Side-chain replacements in an antibody Fv against a SnoaL-like domain-containing protein

A loop glutamate stands out at the modelled binding site of this SnoaL-like domain-containing protein, its negative charge met by arginines of the antibody's heavy chain. Beside it lie a helical surface, also covered by the heavy chain, and strands that largely face the light chain.

Target sequence: MSTENTPQARAIALVTAYYDAFNRGDRQAMLALLSDDVAHDLNQGPRETGREAFAAFMQRMDASYRERLEDIVVMATADGTRAAAEYVVHGQYLEDDEGLPPANGQTYVLPGGAFFDIRDGRIARVSNYYNLQDWIAQVG

Starting Fv: VH: QVQLVQSGAEVKKPGASVKVSCKASGYTSGVDRIHWVRQAPGQGLEWMGRINEVFGKTKYAPRLQDRVTMTRDTSTSTVYMELSSLRSEDTAVYYCARSRNHGYWYWGQGTTVTVSS VL: DVVMTQSPLSLPVTLGQPASISCKSSQSLSNGDIDTFLNWFQQRPGQSPRRLIYEGSKRDSGVPDRFSGSGSGTDFTLKISRVEAEDVGVYYCMQDLQIQLTFGQGTRLEIK

Structure prediction before any mutation:
Amino acid sequence: MSTENTPQARAIALVTAYYDAFNRGDRQAMLALLSDDVAHDLNQGPRETGREAFAAFMQRMDASYRERLEDIVVMATADGTRAAAEYVVHGQYLEDDEGLPPANGQTYVLPGGAFFDIRDGRIARVSNYYNLQDWIAQVG
Amino acid sequence: QVQLVQSGAEVKKPGASVKVSCKASGYTSGVDRIHWVRQAPGQGLEWMGRINEVFGKTKYAPRLQDRVTMTRDTSTSTVYMELSSLRSEDTAVYYCARSRNHGYWYWGQGTTVTVSS
Amino acid sequence: DVVMTQSPLSLPVTLGQPASISCKSSQSLSNGDIDTFLNWFQQRPGQSPRRLIYEGSKRDSGVPDRFSGSGSGTDFTLKISRVEAEDVGVYYCMQDLQIQLTFGQGTRLEIK
Repeated sequence: MSTENTPQARAIALVTAYYDAFNRGDRQAMLALLSDDVAHDLNQGPRETGREAFAAFMQRMDASYRERLEDIVVMATADGTRAAAEYVVHGQYLEDDEGLPPANGQTYVLPGGAFFDIRDGRIARVSNYYNLQDWIAQVG
Repeated sequence: QVQLVQSGAEVKKPGASVKVSCKASGYTSGVDRIHWVRQAPGQGLEWMGRINEVFGKTKYAPRLQDRVTMTRDTSTSTVYMELSSLRSEDTAVYYCARSRNHGYWYWGQGTTVTVSS
Repeated sequence: DVVMTQSPLSLPVTLGQPASISCKSSQSLSNGDIDTFLNWFQQRPGQSPRRLIYEGSKRDSGVPDRFSGSGSGTDFTLKISRVEAEDVGVYYCMQDLQIQLTFGQGTRLEIK
């Protein structure tokens, strides 16, 4: 991580803190880094808006999965308004998720990435991408 | 700060049931699993099962599945473990333990259950 | 069921000396070279267990760096580089690869 105090370095630090909180399971710390009107683009389905929707999404994920992100690389634009991350999800499918194959504790390793808008020192958009068919093949 | 507080010690006769409570404090926005683990005097740890704190889904150790029931009350952030048809071999300290992903494992203080004639 | 076997079951140690505890599983707890589903817990006399190590080698928050975990596949080791008086207690390995969690029998560490 850069030690400079530039807009780019602050953006990288913000997204790094977001993923550190994810890996600790600290959902309150994650939510505190988001804007009130945060846009959340899921890999499938329509955009969700706001911290409340984001928290509900996290509850749904926590109900079925146990995940850790590894090999995280964070990138940001010079003006610090946009960022990106790539990582590898290491997960375990613990409880049935509606519309997906039955859960039986299957482990999976899934490359993924996300794009961010940053506004007023907070994350204003998280857009997530991963290969769902790869995941289905691993747990199916 | 997450804390787990369990109900007090119990003395039961063989054939009875016991219900131990485990109350979580310290708010979190996620969904945790509450595990129940027991330890007979001078013995090791035995996993009994777990319950999803928010949605109530359970998994039990096969050895105990006919006698153990786990439930929860979301309004009080409390989970319960009930063990029926008690035997002297069920004398143990019963722990609840809270986990989420790989992030943490927190244990309650334990509840001593003594099964004697 | 995944069977977890610890050795030794009793480990007397002189203060300031190293200690080593072995844990073997009946099946692999590794997902290739990437994930390890092995945890170490410490139970001091009269206390609840406390997690020391997760994912085979990662120290939990607040755990002194004299504790280290290593190993892969079916063979795992917990090491204490210099035993202190507060380290007295029973140490358990636990696997969380399966939904049914299983613990080793425990290793009682005592000061000579």

All structures and changes in binding described here are computational predictions, not experimental observations. The prefixes H: and L: mark the binder's heavy and light chains, and unprefixed residues belong to the target. Numbering runs sequentially along each chain and follows no antibody scheme. Each variant is compared with the parent sequence, the best design up to that point.

The replacement L:D35G is predicted to impair binding severely. In CDR-L1, L:Asp35 forms a salt bridge with Arg68 and lies against His90, to which it hydrogen-bonds. Glycine has no side chain for either role, which may be why the variant cannot be placed reliably on the target.

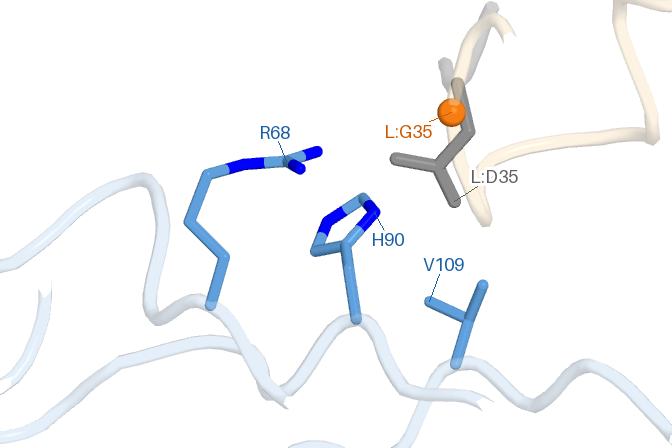
L:D35G laid onto the parent pose, with the old side chain in gray, the new residue in orange and target residues Arg68, His90 and Val109 in blue. These views use one predicted model apiece and draw its polar contacts as dashes; the text goes by what most predictions agree on, which may be fewer bonds.

H:N52H brings a large predicted loss. The CDR-H2 asparagine hydrogen-bonds to Glu95, the loop glutamate, whereas the histidine variant has no dependable bound structure. The larger ring may fit this polar contact poorly.

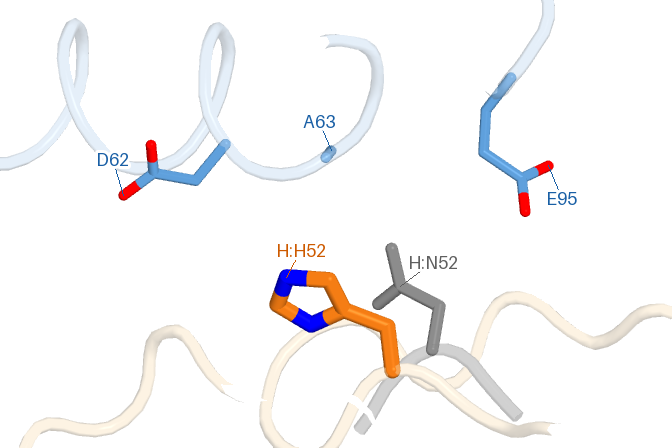
H:N52H beside Asp62, Ala63 and Glu95.

With H:Y104L, the Fv is expected to be a much weaker binder. H:Tyr104 in CDR-H3 has no consistent contact with the target, yet the binding mode becomes uncertain without it. The contacts do not explain this, although the ring might support the loop's shape.

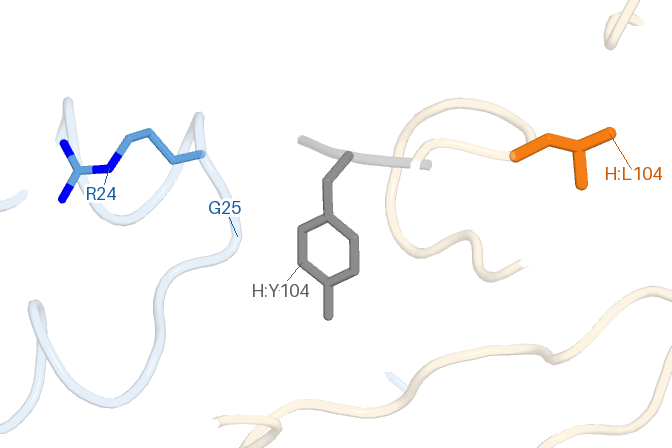
H:Y104L laid onto the parent pose, with Arg24 and Gly25.

The pair H:S29T + L:F37S is predicted to impair binding greatly. In the parent sequence, the backbone of H:Ser29 in CDR-H1 hydrogen-bonds to Gln59, and L:Phe37 in CDR-L1 rests on Thr107. No reliable complex emerges for the variant. Lost aromatic packing is a plausible cause, but the two effects cannot be separated.

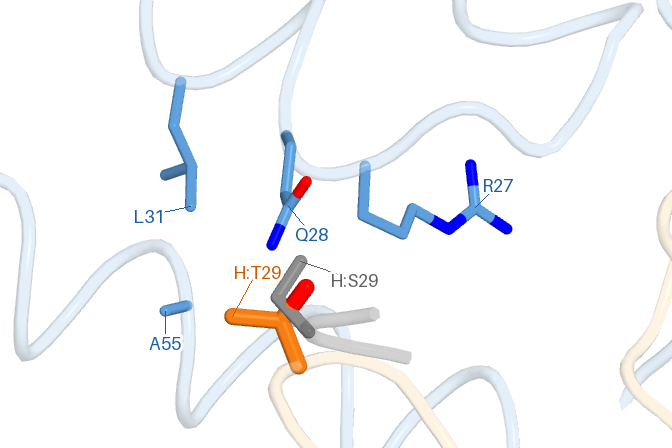
H:S29T with Arg27, Gln28, Leu31 and Ala55.

H:S29Y yields a predicted gain. The backbone hydrogen bond to Gln59 gives way to tyrosine packing against the helical residues Arg27, Gln28 and Leu31. Covering this patch with a ring appears to outweigh the packing lost between H:Val31 and Ala63 and between H:Asn52 and Glu95. This variant becomes the parent sequence.

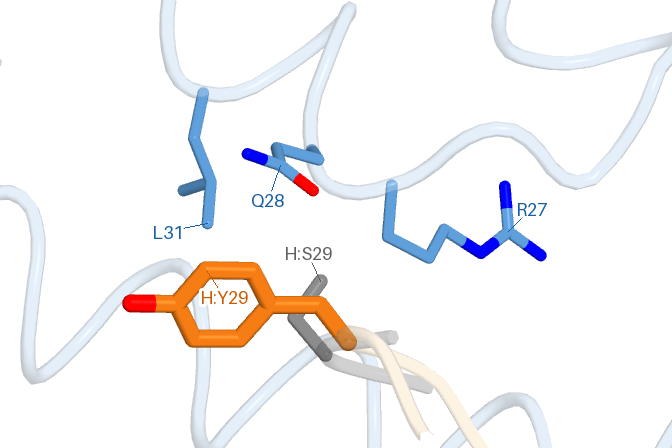
H:S29Y with Arg27, Gln28 and Leu31.

The H:V31I variant is expected to be a weaker binder. Isoleucine keeps the CDR-H1 valine's contacts with Gln59 and Asp62 and adds Ala63, while H:Lys57 gains a hydrogen bond to the backbone of target Asp96. These additions do not explain the loss; the extra bulk may sit awkwardly against the helix.

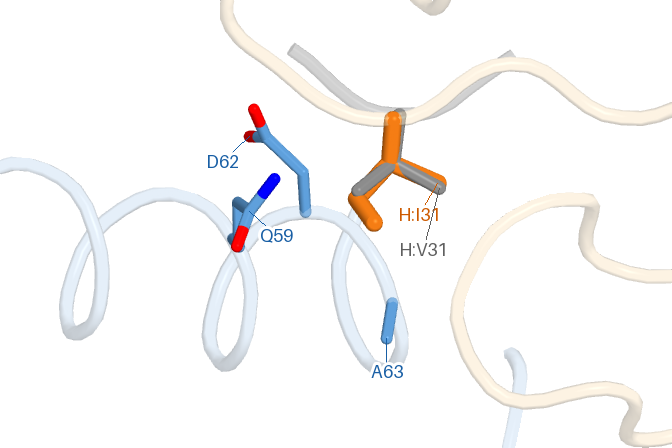
H:V31I beside Gln59, Asp62 and Ala63.

H:R33F leaves predicted binding about the same. The CDR-H1 arginine forms a salt bridge with Glu95 and a hydrogen bond to the Ala63 backbone, whereas phenylalanine only grazes Asp62, Ala63 and Leu94. H:Asn52 also loses its bond to Glu95, but new bonds from H:Arg50 and H:Lys57 to that loop's backbone may compensate. The arginine is retained.

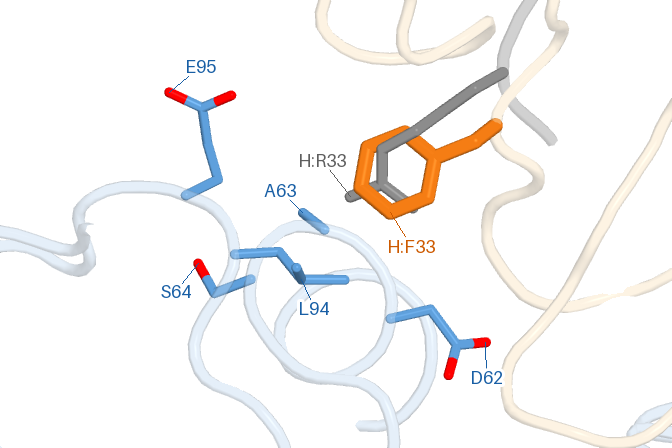
H:R33F with Asp62, Ala63, Leu94 and Glu95.

For L:D35S, the result is a predicted loss. In the current parent's model the aspartate only brushes His90, as does serine, so the contacts offer no explanation. Removing negative charge near Arg68 is one possibility.

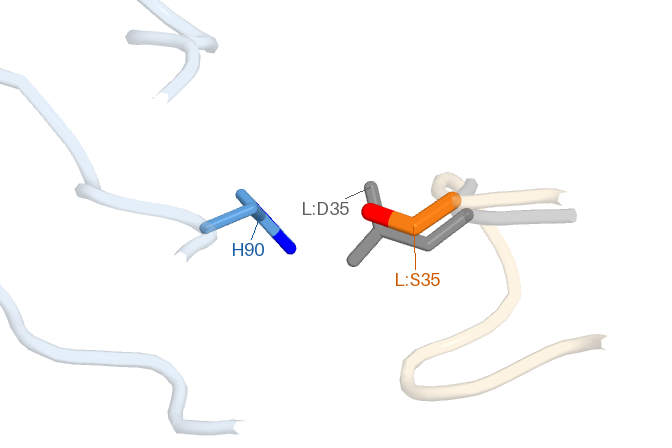
L:D35S next to His90.

L:D35R is predicted to impair binding sharply. The marginal His90 contact gives way to a complex with no settled orientation. Arginine may be repelled by Arg68, and its result, together with those of glycine and serine, suggests that this position needs an acidic side chain.

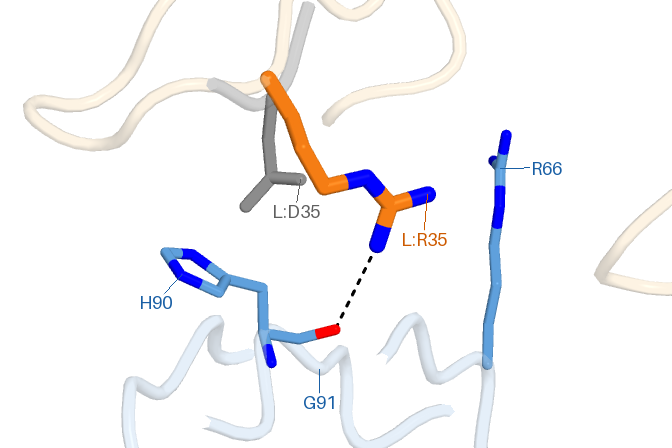
L:D35R with Arg66, His90 and Gly91.

Combining H:V31P + L:I34S gives a large predicted loss. H:Val31 ordinarily sits against Gln59 and Asp62, and L:Ile34 in CDR-L1 against Glu70 and His90, but the variant's placement is uncertain. Proline could distort its loop and serine offers less nonpolar surface, so either or both may be responsible.

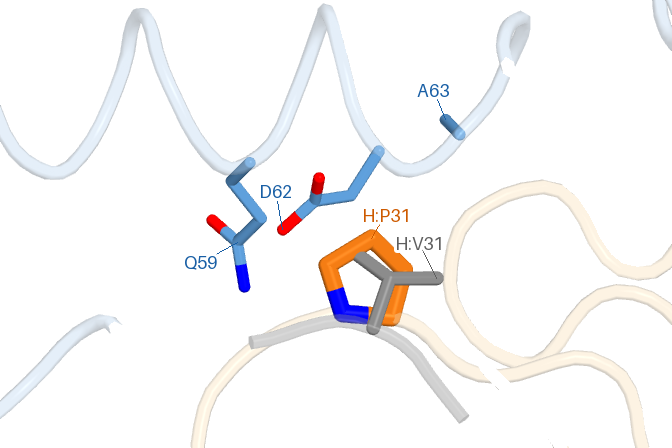
H:V31P beside Gln59, Asp62 and Ala63.

H:Y29F + L:N31H is predicted to improve binding. Lacking the hydroxyl, H:Phe29 keeps Arg27 and Leu31 and exchanges Gln28 for Ala55 and Gln59, apparently settling between helices. In CDR-L1, L:His31 preserves the asparagine's packing with Thr107, adds a hydrogen bond to it and reaches Tyr108. Either change could supply the gain, and both are carried forward.

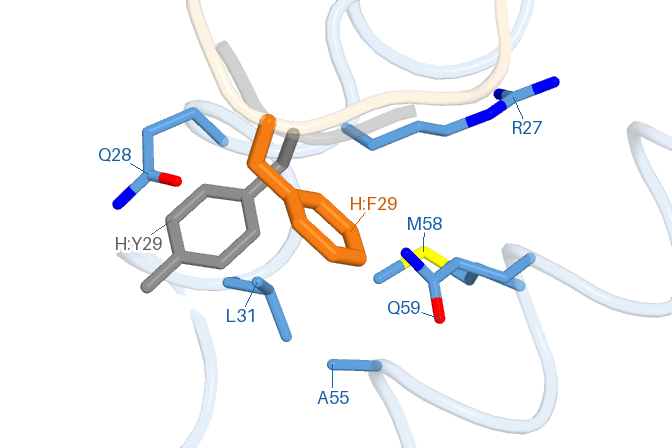
H:Y29F among Arg27, Gln28, Leu31, Ala55, Met58 and Gln59.

With H:V54F + H:F55T, little change in binding is predicted. H:Phe54 covers Gln59 and Ala63, where valine scarcely reached Gln59. Meanwhile H:Thr55 gives up the old ring's packing with Gln59, Arg60 and Ala63. Moving the ring along CDR-H2 seems an even trade, and the pair is not kept.

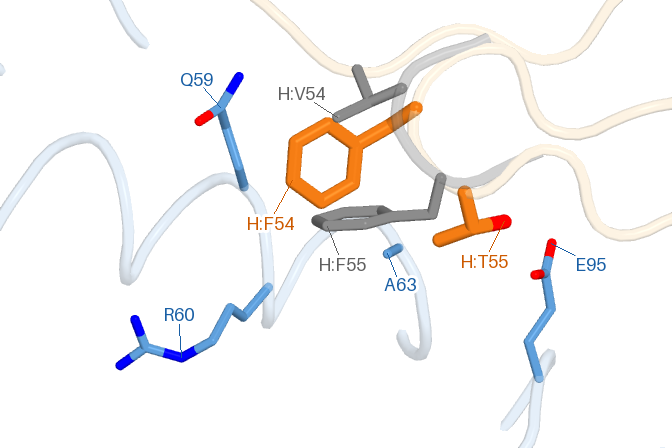
H:V54F + H:F55T with Gln59, Arg60, Ala63 and Glu95.

H:H102Y is expected to bind about as well as the parent sequence. Either ring in CDR-H3 lies along Arg66, Glu67 and Arg68. Tyrosine lacks histidine's hydrogen bond to the Glu67 backbone, a loss perhaps offset by added packing at H:Phe29 and H:Val31. Histidine stays.

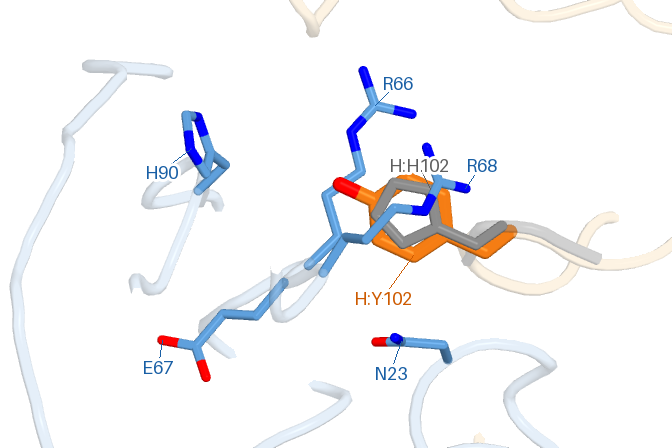
H:H102Y alongside Arg66, Glu67 and Arg68.

The variant L:F37T + L:I99S is expected to be a far weaker binder. L:Phe37 lies against Arg66 and Thr107, and L:Ile99 in CDR-L3 against Asn104 and Gly105. Their small polar substitutes make only glancing contacts, and L:Asp35 loses its hydrogen bond to His90. Reduced light-chain packing is a likely cause, though neither replacement is tested alone.

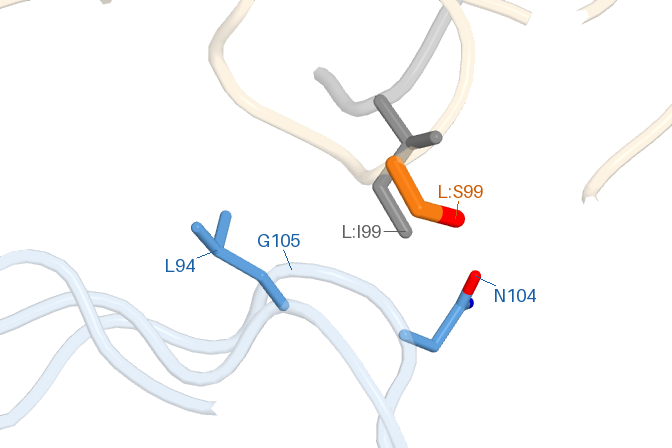
L:I99S with Leu94, Asn104 and Gly105.

L:G32K is predicted to be roughly neutral. Lysine reaches Val109 from a CDR-L1 position where glycine makes no lasting contact. The cost of ordering a flexible side chain may cancel the benefit, and glycine is retained.

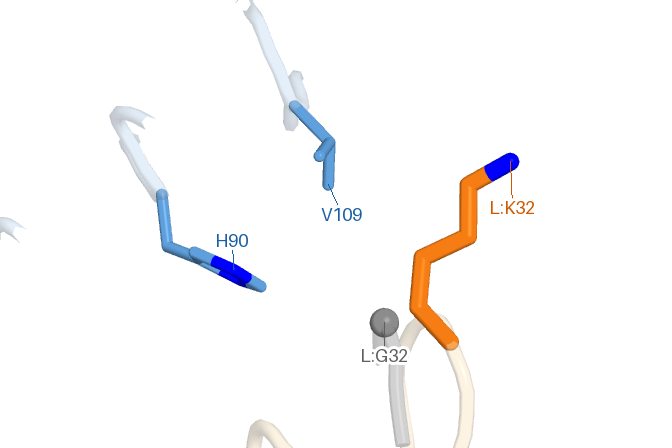
L:G32K near His90 and Val109.

H:K59F produces a predicted gain. The CDR-H2 lysine has no persistent target contact, and phenylalanine only skims Leu94 and Glu95, while L:Ile99 loses contact with Gly105. So light a touch hardly explains the result, though a ring might shield the interface edge or steady neighbouring side chains. The replacement joins the parent sequence.

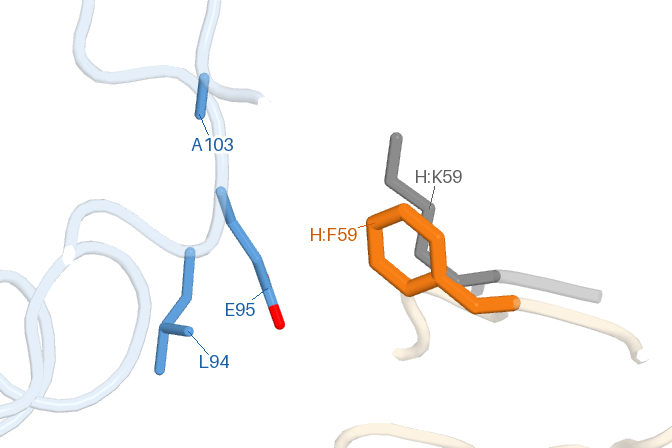
H:K59F with Leu94, Glu95 and Ala103.

H:F29S + L:I34R is predicted to impair binding heavily. Serine meets only Gln28, leaving the patch formed by Arg27, Leu31, Ala55 and Gln59. L:Arg34 keeps His90 and trades Glu70 packing for a salt bridge with Asp71, while L:His31 loses Tyr108. A cost for removing the ring would agree with H:S29Y, but the arginine may contribute too. Neither is kept.

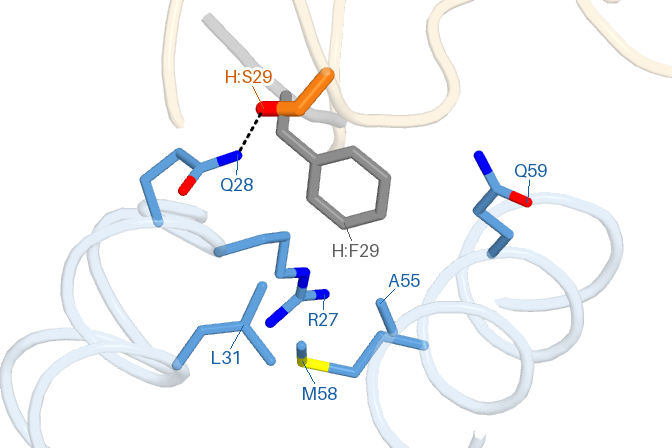
H:F29S among Arg27, Gln28, Leu31, Ala55, Met58 and Gln59.

The best design overall carries H:S29F + H:K59F + L:N31H. It is expected to be a much stronger binder than the starting Fv, and its interface is modelled with confidence.

Final sequence: VH: QVQLVQSGAEVKKPGASVKVSCKASGYTFGVDRIHWVRQAPGQGLEWMGRINEVFGKTFYAPRLQDRVTMTRDTSTSTVYMELSSLRSEDTAVYYCARSRNHGYWYWGQGTTVTVSS VL: DVVMTQSPLSLPVTLGQPASISCKSSQSLSHGDIDTFLNWFQQRPGQSPRRLIYEGSKRDSGVPDRFSGSGSGTDFTLKISRVEAEDVGVYYCMQDLQIQLTFGQGTRLEIK

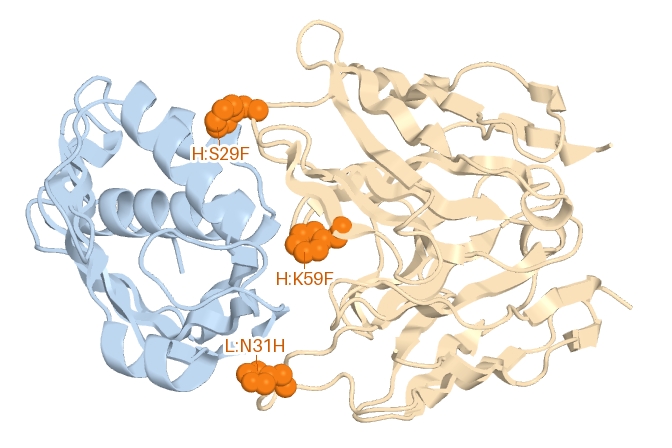
The whole final complex, with the target in pale blue, the binder in pale orange and side chains that differ from the start as orange spheres.

Against this target, the predictions favor an aromatic ring at H:29 to cover the helical patch around Arg27 and Leu31, a compact valine at H:31, and phenylalanine at H:59. At Glu95 they prefer asparagine to histidine at H:52, although the salt bridge from H:Arg33 appears replaceable. On the strands they favor aspartate at L:35, near Arg68 and His90. Paired replacements also support, less directly, histidine at L:31 and substantial hydrophobic side chains at L:34, L:37 and L:99.

The models tolerate either ring tried at H:102, lysine at L:32, and a shift of phenylalanine from H:55 to H:54. They disfavor removing or reversing the charge at L:35, enlarging H:Val31 to isoleucine, exchanging H:Tyr104 for leucine, and trading hydrophobic contact residues for small polar ones. An added contact alone does not ensure a predicted gain.